A binder for this site on the Bacillota manganese transport regulator has to solve a mixed chemical problem: leucines and methionines lie among acidic, basic and hydrogen-bonding groups, spread over helices and loops. The structures and binding changes described here come from a computational model, not from experiment.

Target: MNSDDFYTVRGYEILEKENKPLTHSMEDYLEMIYRKSLEGGYTRINILAESLNVQPPSATKMVQKLTKLGFIKYKKYGIIQLTEKGENMGAFLLNRHRIIESFFKIIGVEEDLLVNIELMEHNITKDALDKIQRLNNFFKDNADIKESFSKYMKNK

Starting binder, a 64-residue minibinder: MTLMEKIESTKAYIARLRVREQAIFDEGEQTPSRIRRMARVRAQLAASSFYLMGLLAIKAELNN

A model of the two together, with the target as the first chain:
Amino acid sequence: MNSDDFYTVRGYEILEKENKPLTHSMEDYLEMIYRKSLEGGYTRINILAESLNVQPPSATKMVQKLTKLGFIKYKKYGIIQLTEKGENMGAFLLNRHRIIESFFKIIGVEEDLLVNIELMEHNITKDALDKIQRLNNFFKDNADIKESFSKYMKNK
Amino acid sequence: MTLMEKIESTKAYIARLRVREQAIFDEGEQTPSRIRRMARVRAQLAASSFYLMGLLAIKAELNN
């Protein structure tokens, strides 16, 4: 099992065990906390609020909710660190984002790319995501076919 | 309504649905009523998200 497959399985396992799927907003926060944590192992409310383009009090409230749910540890001096559960979920969410991003780039979506990724990623099912990942890998492994597909899309 | 007005209206609607989704989640109690309301708001989020994706696809075609 490669690392991408591991994170996908772990993320869906966490969602199933919670019996309460995360909201779109909670997913956005966990993904961003994970992204920021890759650089130094933690983040802070002000960095998170700026990155998500939200007001600091809103970020504080969401961070407190995620703490109660066991995804993060909200420490002294505003330090936000992921728990093991939070790291597994964050890694899944970032990987999901990248799978969908790669797919949209392959099919030639350029305008509103980030908006389209955001709209799809929160609503995609496990099976659909797996099939998209396989399609992405097929094109990666078959550059000649990918080039033919790109030419087909441009001639429309 | 113009295409751009439909896009902005749908974005605003999705934003309100995300607020409502969070409010239902924050109730915490797993009653049959809460489960049904959460399922409804998530269906509305999915439908409006795919509707918006369709509008954005039309916008991209008109710009080409």

Each candidate is compared with the parent, the best design up to that point. All substitutions are in the binder.

Q: Binder Q30, in a loop, grazes target N19 and K20. What does Q30N do?

A: Predicted affinity is higher, and Q30N is carried forward. The shorter amide makes no lasting target contact, while binder Q22 gains packing against target M62. Any benefit is probably indirect, perhaps through how the loop settles.

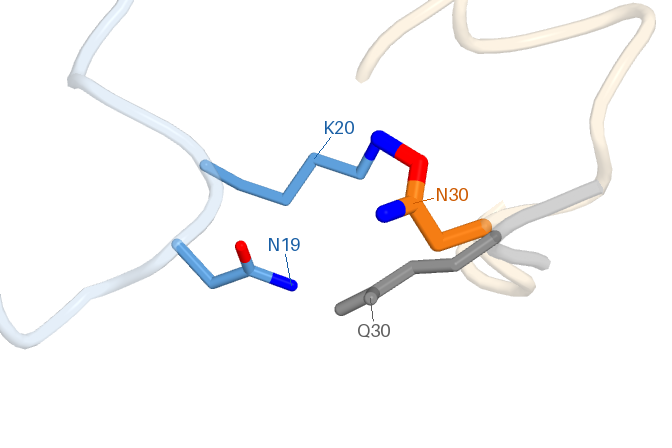
Q30N beside target N19 and K20, with the old side chain gray, the new one orange and target residues blue. These views use one predicted model apiece and draw its polar contacts as dashes; the discussion ignores those that don't recur across predictions.

Q: On the binder's second helix, M53 packs against target F104, L119 and M120. How does M53W fare?

A: The modelled interface deteriorates sharply. Tryptophan hydrogen-bonds to target N116 but loses all three hydrophobic contacts. Its rigid rings probably cannot fit where flexible methionine does.

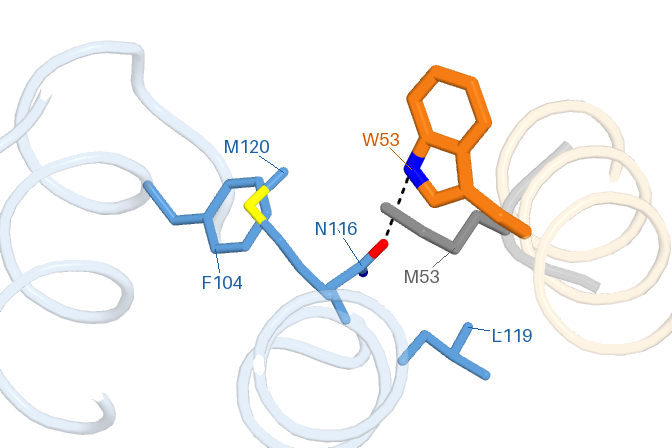
M53W with target F104, N116, L119 and M120.

Q: Binder S33, on the second helix, has no steady target contact. What follows from S33D?

A: It is predicted to be harmless, without helping, and the parent stays. Aspartate also lacks a target partner, which may explain why the added charge matters so little.

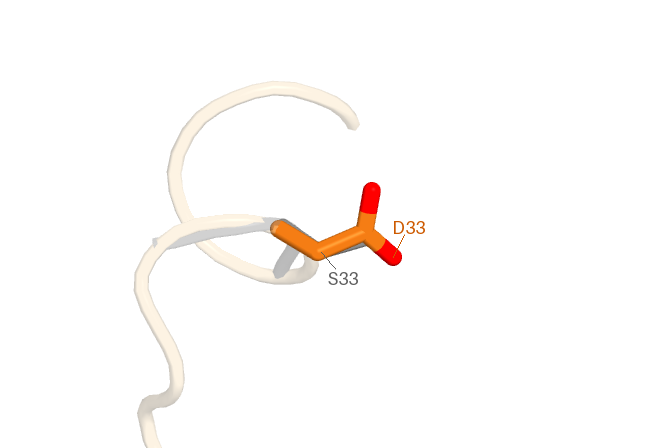
S33D, with no target residue near enough to draw.

Q: Binder A46, on the second helix, rests against target N123. What happens with A46L?

A: Predicted affinity is essentially unchanged, so alanine remains. Leucine touches the same asparagine and nothing new, suggesting spare room but little reward for filling it.

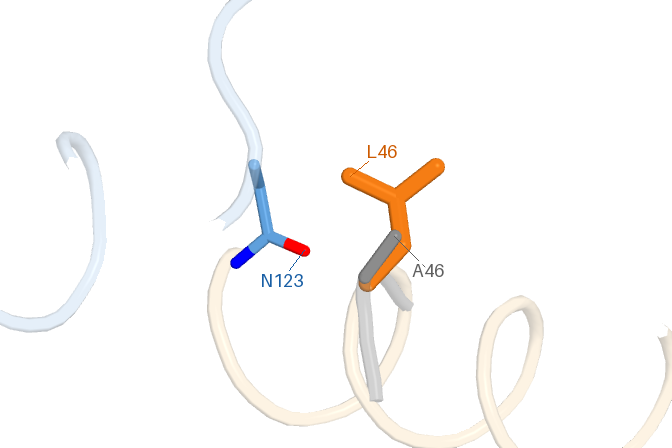
A46L with target N123.

Q: One turn along, binder S49 packs against target L119 and hydrogen-bonds to N123. What is the effect of S49E?

A: This is a much poorer predicted binder, which the model cannot place reliably. A long, charged side chain may be hard to accommodate where a small hydroxyl fits beside leucine.

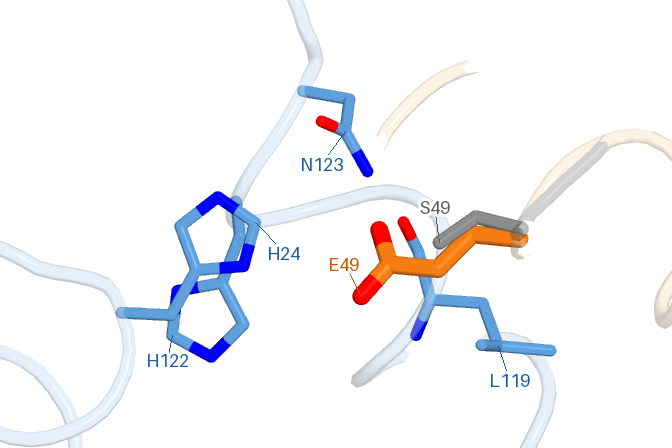
S49E laid onto the parent's pose, with target H24, L119, H122 and N123.

Q: On the binder's first helix, E21 lies against target T23 and H24 and hydrogen-bonds to the H24 backbone. How does E21R compare?

A: It is far inferior by the score, with no dependable binding arrangement. Target H24 begins a helix, where exposed backbone NH groups generally welcome a carboxylate. Arginine, a positively charged donor, would suit them poorly.

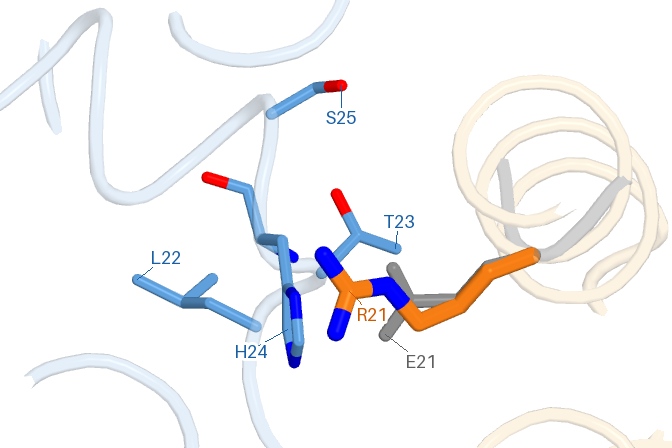
E21R laid onto the parent's pose, with target L22, T23, H24 and S25.

Q: Binder D26, on the first helix, packs against target K65 and forms a salt bridge with it. What comes of D26W?

A: Predicted affinity is much lower, and the binder's position becomes uncertain. Tryptophan removes the lysine's charge partner and adds bulk, and either could be responsible.

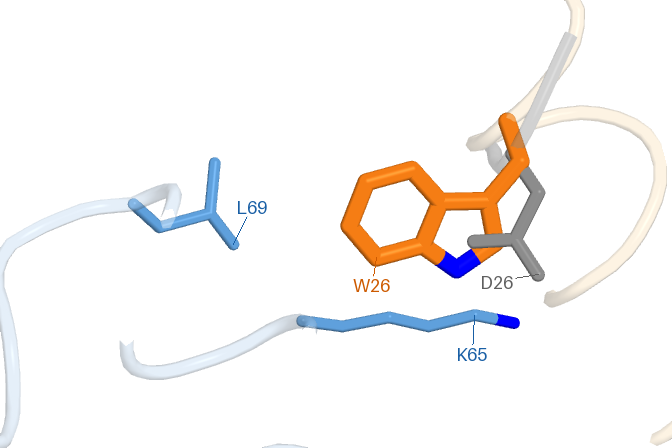
D26W with target K65 and L69.

Q: In the binder, N30 has no steady contact, R34 sits near the like charge of target K20, and K59 forms salt bridges with target E111 and D112. What does N30Q/R34K/K59G do?

A: The combination is predicted to be harmful. Q30 again brushes target N19 and K20, while K34 and G59 hold no contacts. Lost salt bridges and a glycine in the second helix are plausible costs, but the candidate also reverses the favorable Q30N, so the blame cannot be assigned.

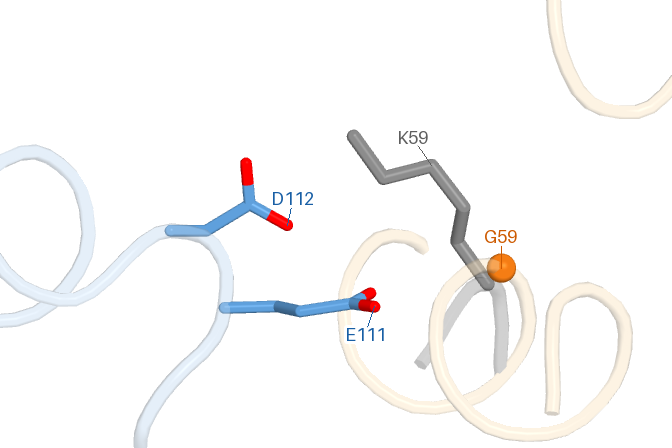
K59G with target E111 and D112.

Q: Binder R18, on the first helix, packs against target H24, hydrogen-bonds to S25 and forms a salt bridge with D28. How does R18K fare?

A: The two designs are about level by the score, and arginine stays. Lysine keeps only the H24 packing, so the arginine's polar contacts appear dispensable, at least while a long, positive side chain remains.

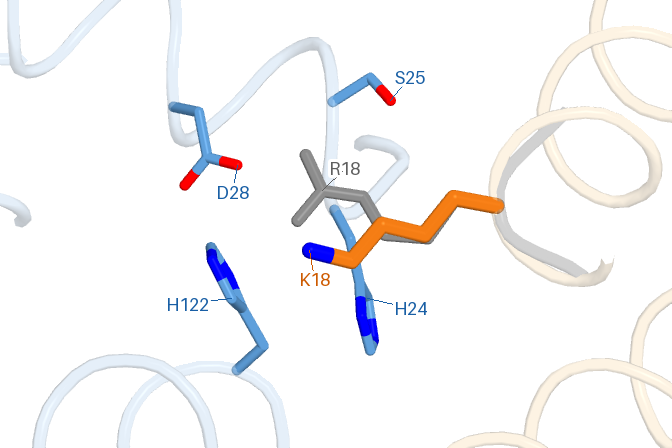
R18K with target H24, S25, D28 and H122.

Q: Binder L52, on the second helix, packs against target L119. What results from L52A?

A: The modelled interface improves, and this candidate becomes the parent. Alanine still reaches L119. The smaller side chain may let the helix sit more comfortably, though the contacts alone do not explain the gain.

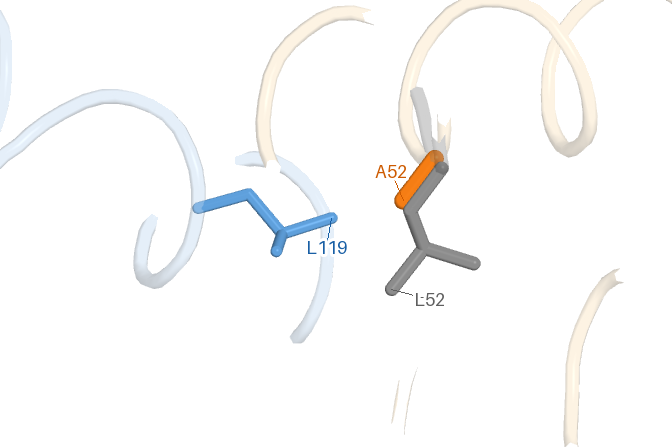
L52A with target L119.

Q: In this parent, binder E21 still meets target T23 and H24, including the H24 backbone. What happens with E21S?

A: It is predicted to be very harmful, and no trustworthy placement emerges. Serine is uncharged and probably too short to reach the backbone, so avoiding a positive charge is apparently not enough.

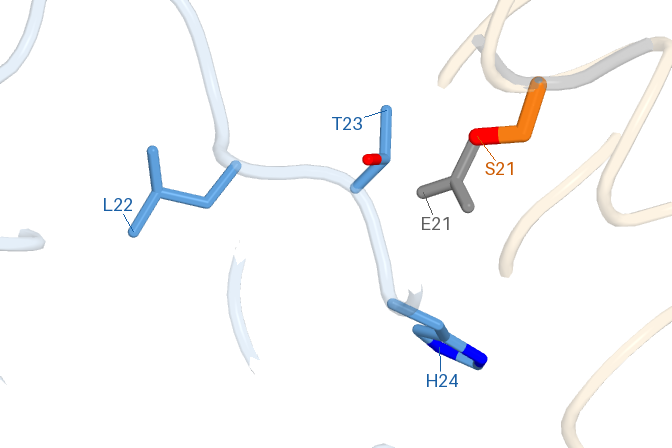
E21S with target L22, T23 and H24.

Q: Binder Y13 has no steady contact, R42 hydrogen-bonds to the backbone of target P21 and L22, and M53 packs against target F104, L119 and M120. How does Y13R/R42L/M53I compare?

A: It is a poorer predicted binder. R13 finds no partner, L42 trades the hydrogen bonds for packing on target K20, and I53 keeps L119 and M120 but loses F104. Binder R18 gains a hydrogen bond to target S25. Lost contacts may account for the decline, but no single substitution is isolated.

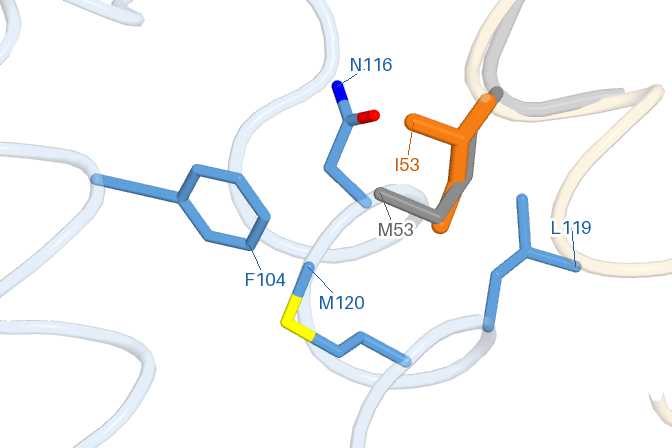
M53I with target F104, N116, L119 and M120.

Q: Binder E21 touches target T23 and H24 and bonds to the H24 backbone. What is the effect of E21Q, which has nearly the same shape?

A: Predicted affinity is far lower. Glutamine keeps the hydrogen bond and the T23 contact but loses the packing on H24. Elsewhere, binder Q22 stops packing against target T23 and M62, and binder F50 leaves target N123. Together with the arginine and serine results, this suggests that the negative charge itself matters.

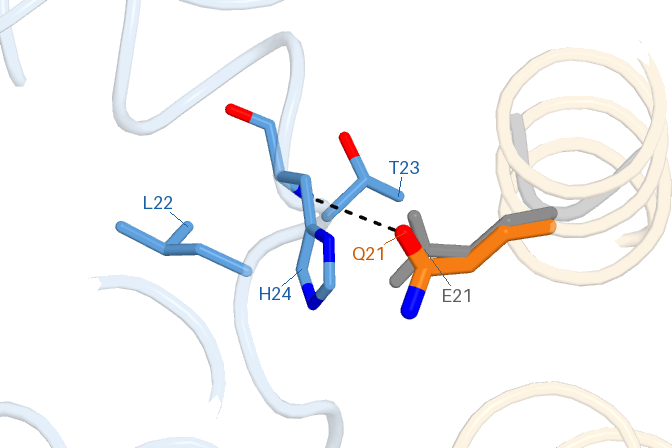
E21Q with target L22, T23 and H24.

Q: Binder I14 lightly touches target L119, E21 engages target T23 and H24, and M53 packs against target F104, L119 and M120. What follows from I14V/E21W/M53R?

A: The candidate is greatly inferior by the score and cannot be positioned with any certainty. Losing the glutamate could suffice, and arginine would bring charge to a hydrophobic patch, but the three effects cannot be separated.

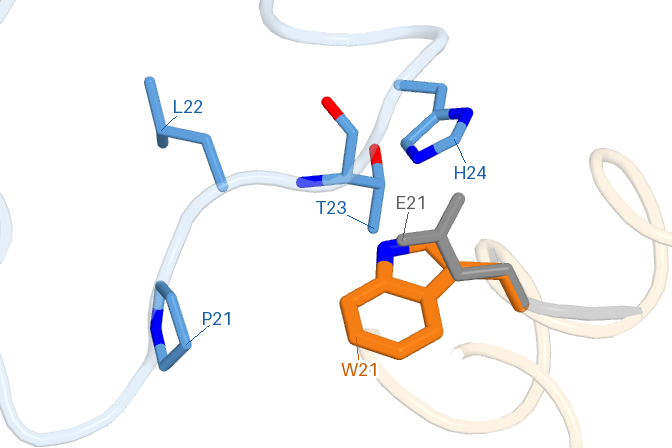
E21W laid onto the parent's pose, with target P21, L22, T23 and H24.

Q: Binder S49 touches target L119 and hydrogen-bonds to N123. How does S49V fare?

A: The modelled interface deteriorates severely. Valine keeps the L119 contact but cannot make the hydrogen bond. Binder A46 and F50 also lose target N123, and binder A52 loses L119. As with glutamate, the likely lesson is that this spot needs both small size and a hydrogen-bonding group.

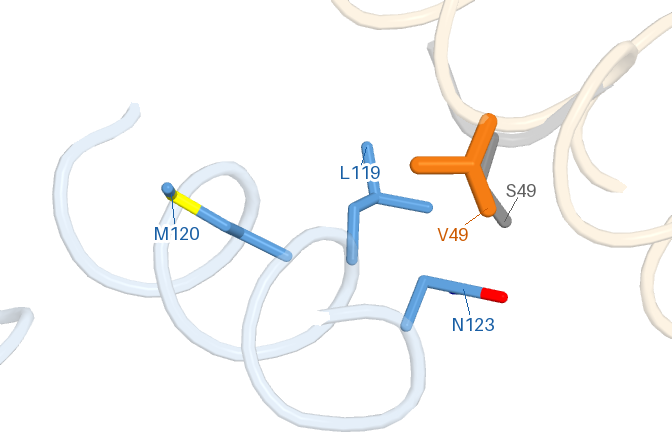
S49V with target L119, M120 and N123.

Q: On the binder's second helix, I35 has no steady contact, R42 bonds to the backbone of target P21 and L22, and M53 packs against target F104, L119 and M120. What does I35Q/R42E/M53I do?

A: It is a better predicted binder, and all three substitutions are kept. Q35 makes no lasting contact, E42 hydrogen-bonds to target H24, and I53 packs against L119 and M120. Binder R18 gains a hydrogen bond to target S25, and binder F50 gains packing on M120. Because M53I also appears in an inferior candidate, its companions seem to matter. The new bond to histidine is a plausible contributor, but is never tested alone.

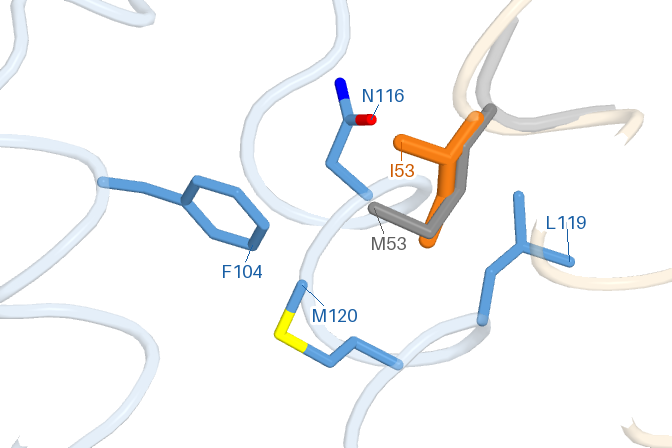
M53I, from I35Q/R42E/M53I, with target F104, N116, L119 and M120.

The best design overall carries Q30N/I35Q/R42E/L52A/M53I. Its predicted affinity is far higher than that of the starting binder, and its interface is modelled with confidence.

Final binder: MTLMEKIESTKAYIARLRVREQAIFDEGENTPSRQRRMARVEAQLAASSFYAIGLLAIKAELNN

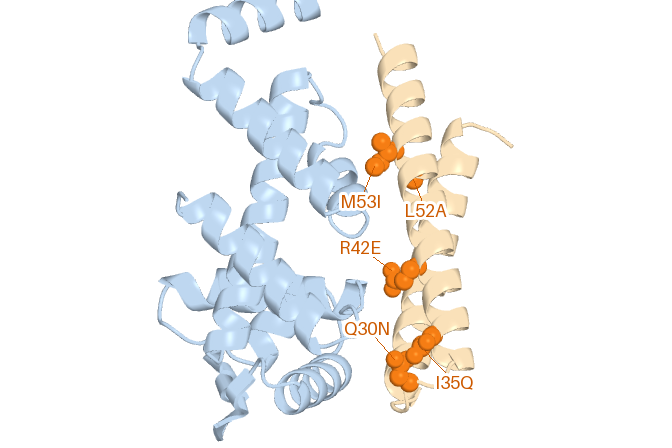
The final complex, with the target pale blue, the binder pale orange and side chains that differ from the start shown as orange spheres.

For this target, the predictions favor glutamate at binder position 21, facing the H24 backbone, and serine at 49, between target L119 and N123. They also favor aspartate at 26 opposite target K65 and, less certainly, lysine at 59 opposite target E111 and D112. Binder position 18 accepts arginine or lysine against target H24, and glutamate at 42 can hydrogen-bond to the same histidine.

Around target L119 and M120, modest hydrophobic side chains do best in the model: alanine at binder position 52 and methionine or isoleucine at 53, alongside binder F50. In the binder's loop, asparagine is preferred to glutamine at 30. The changes to avoid are removing the charge at 21, enlarging 49, and placing tryptophan at 26 or 53, while extra bulk at 46 or an acid at 33 brings no predicted gain.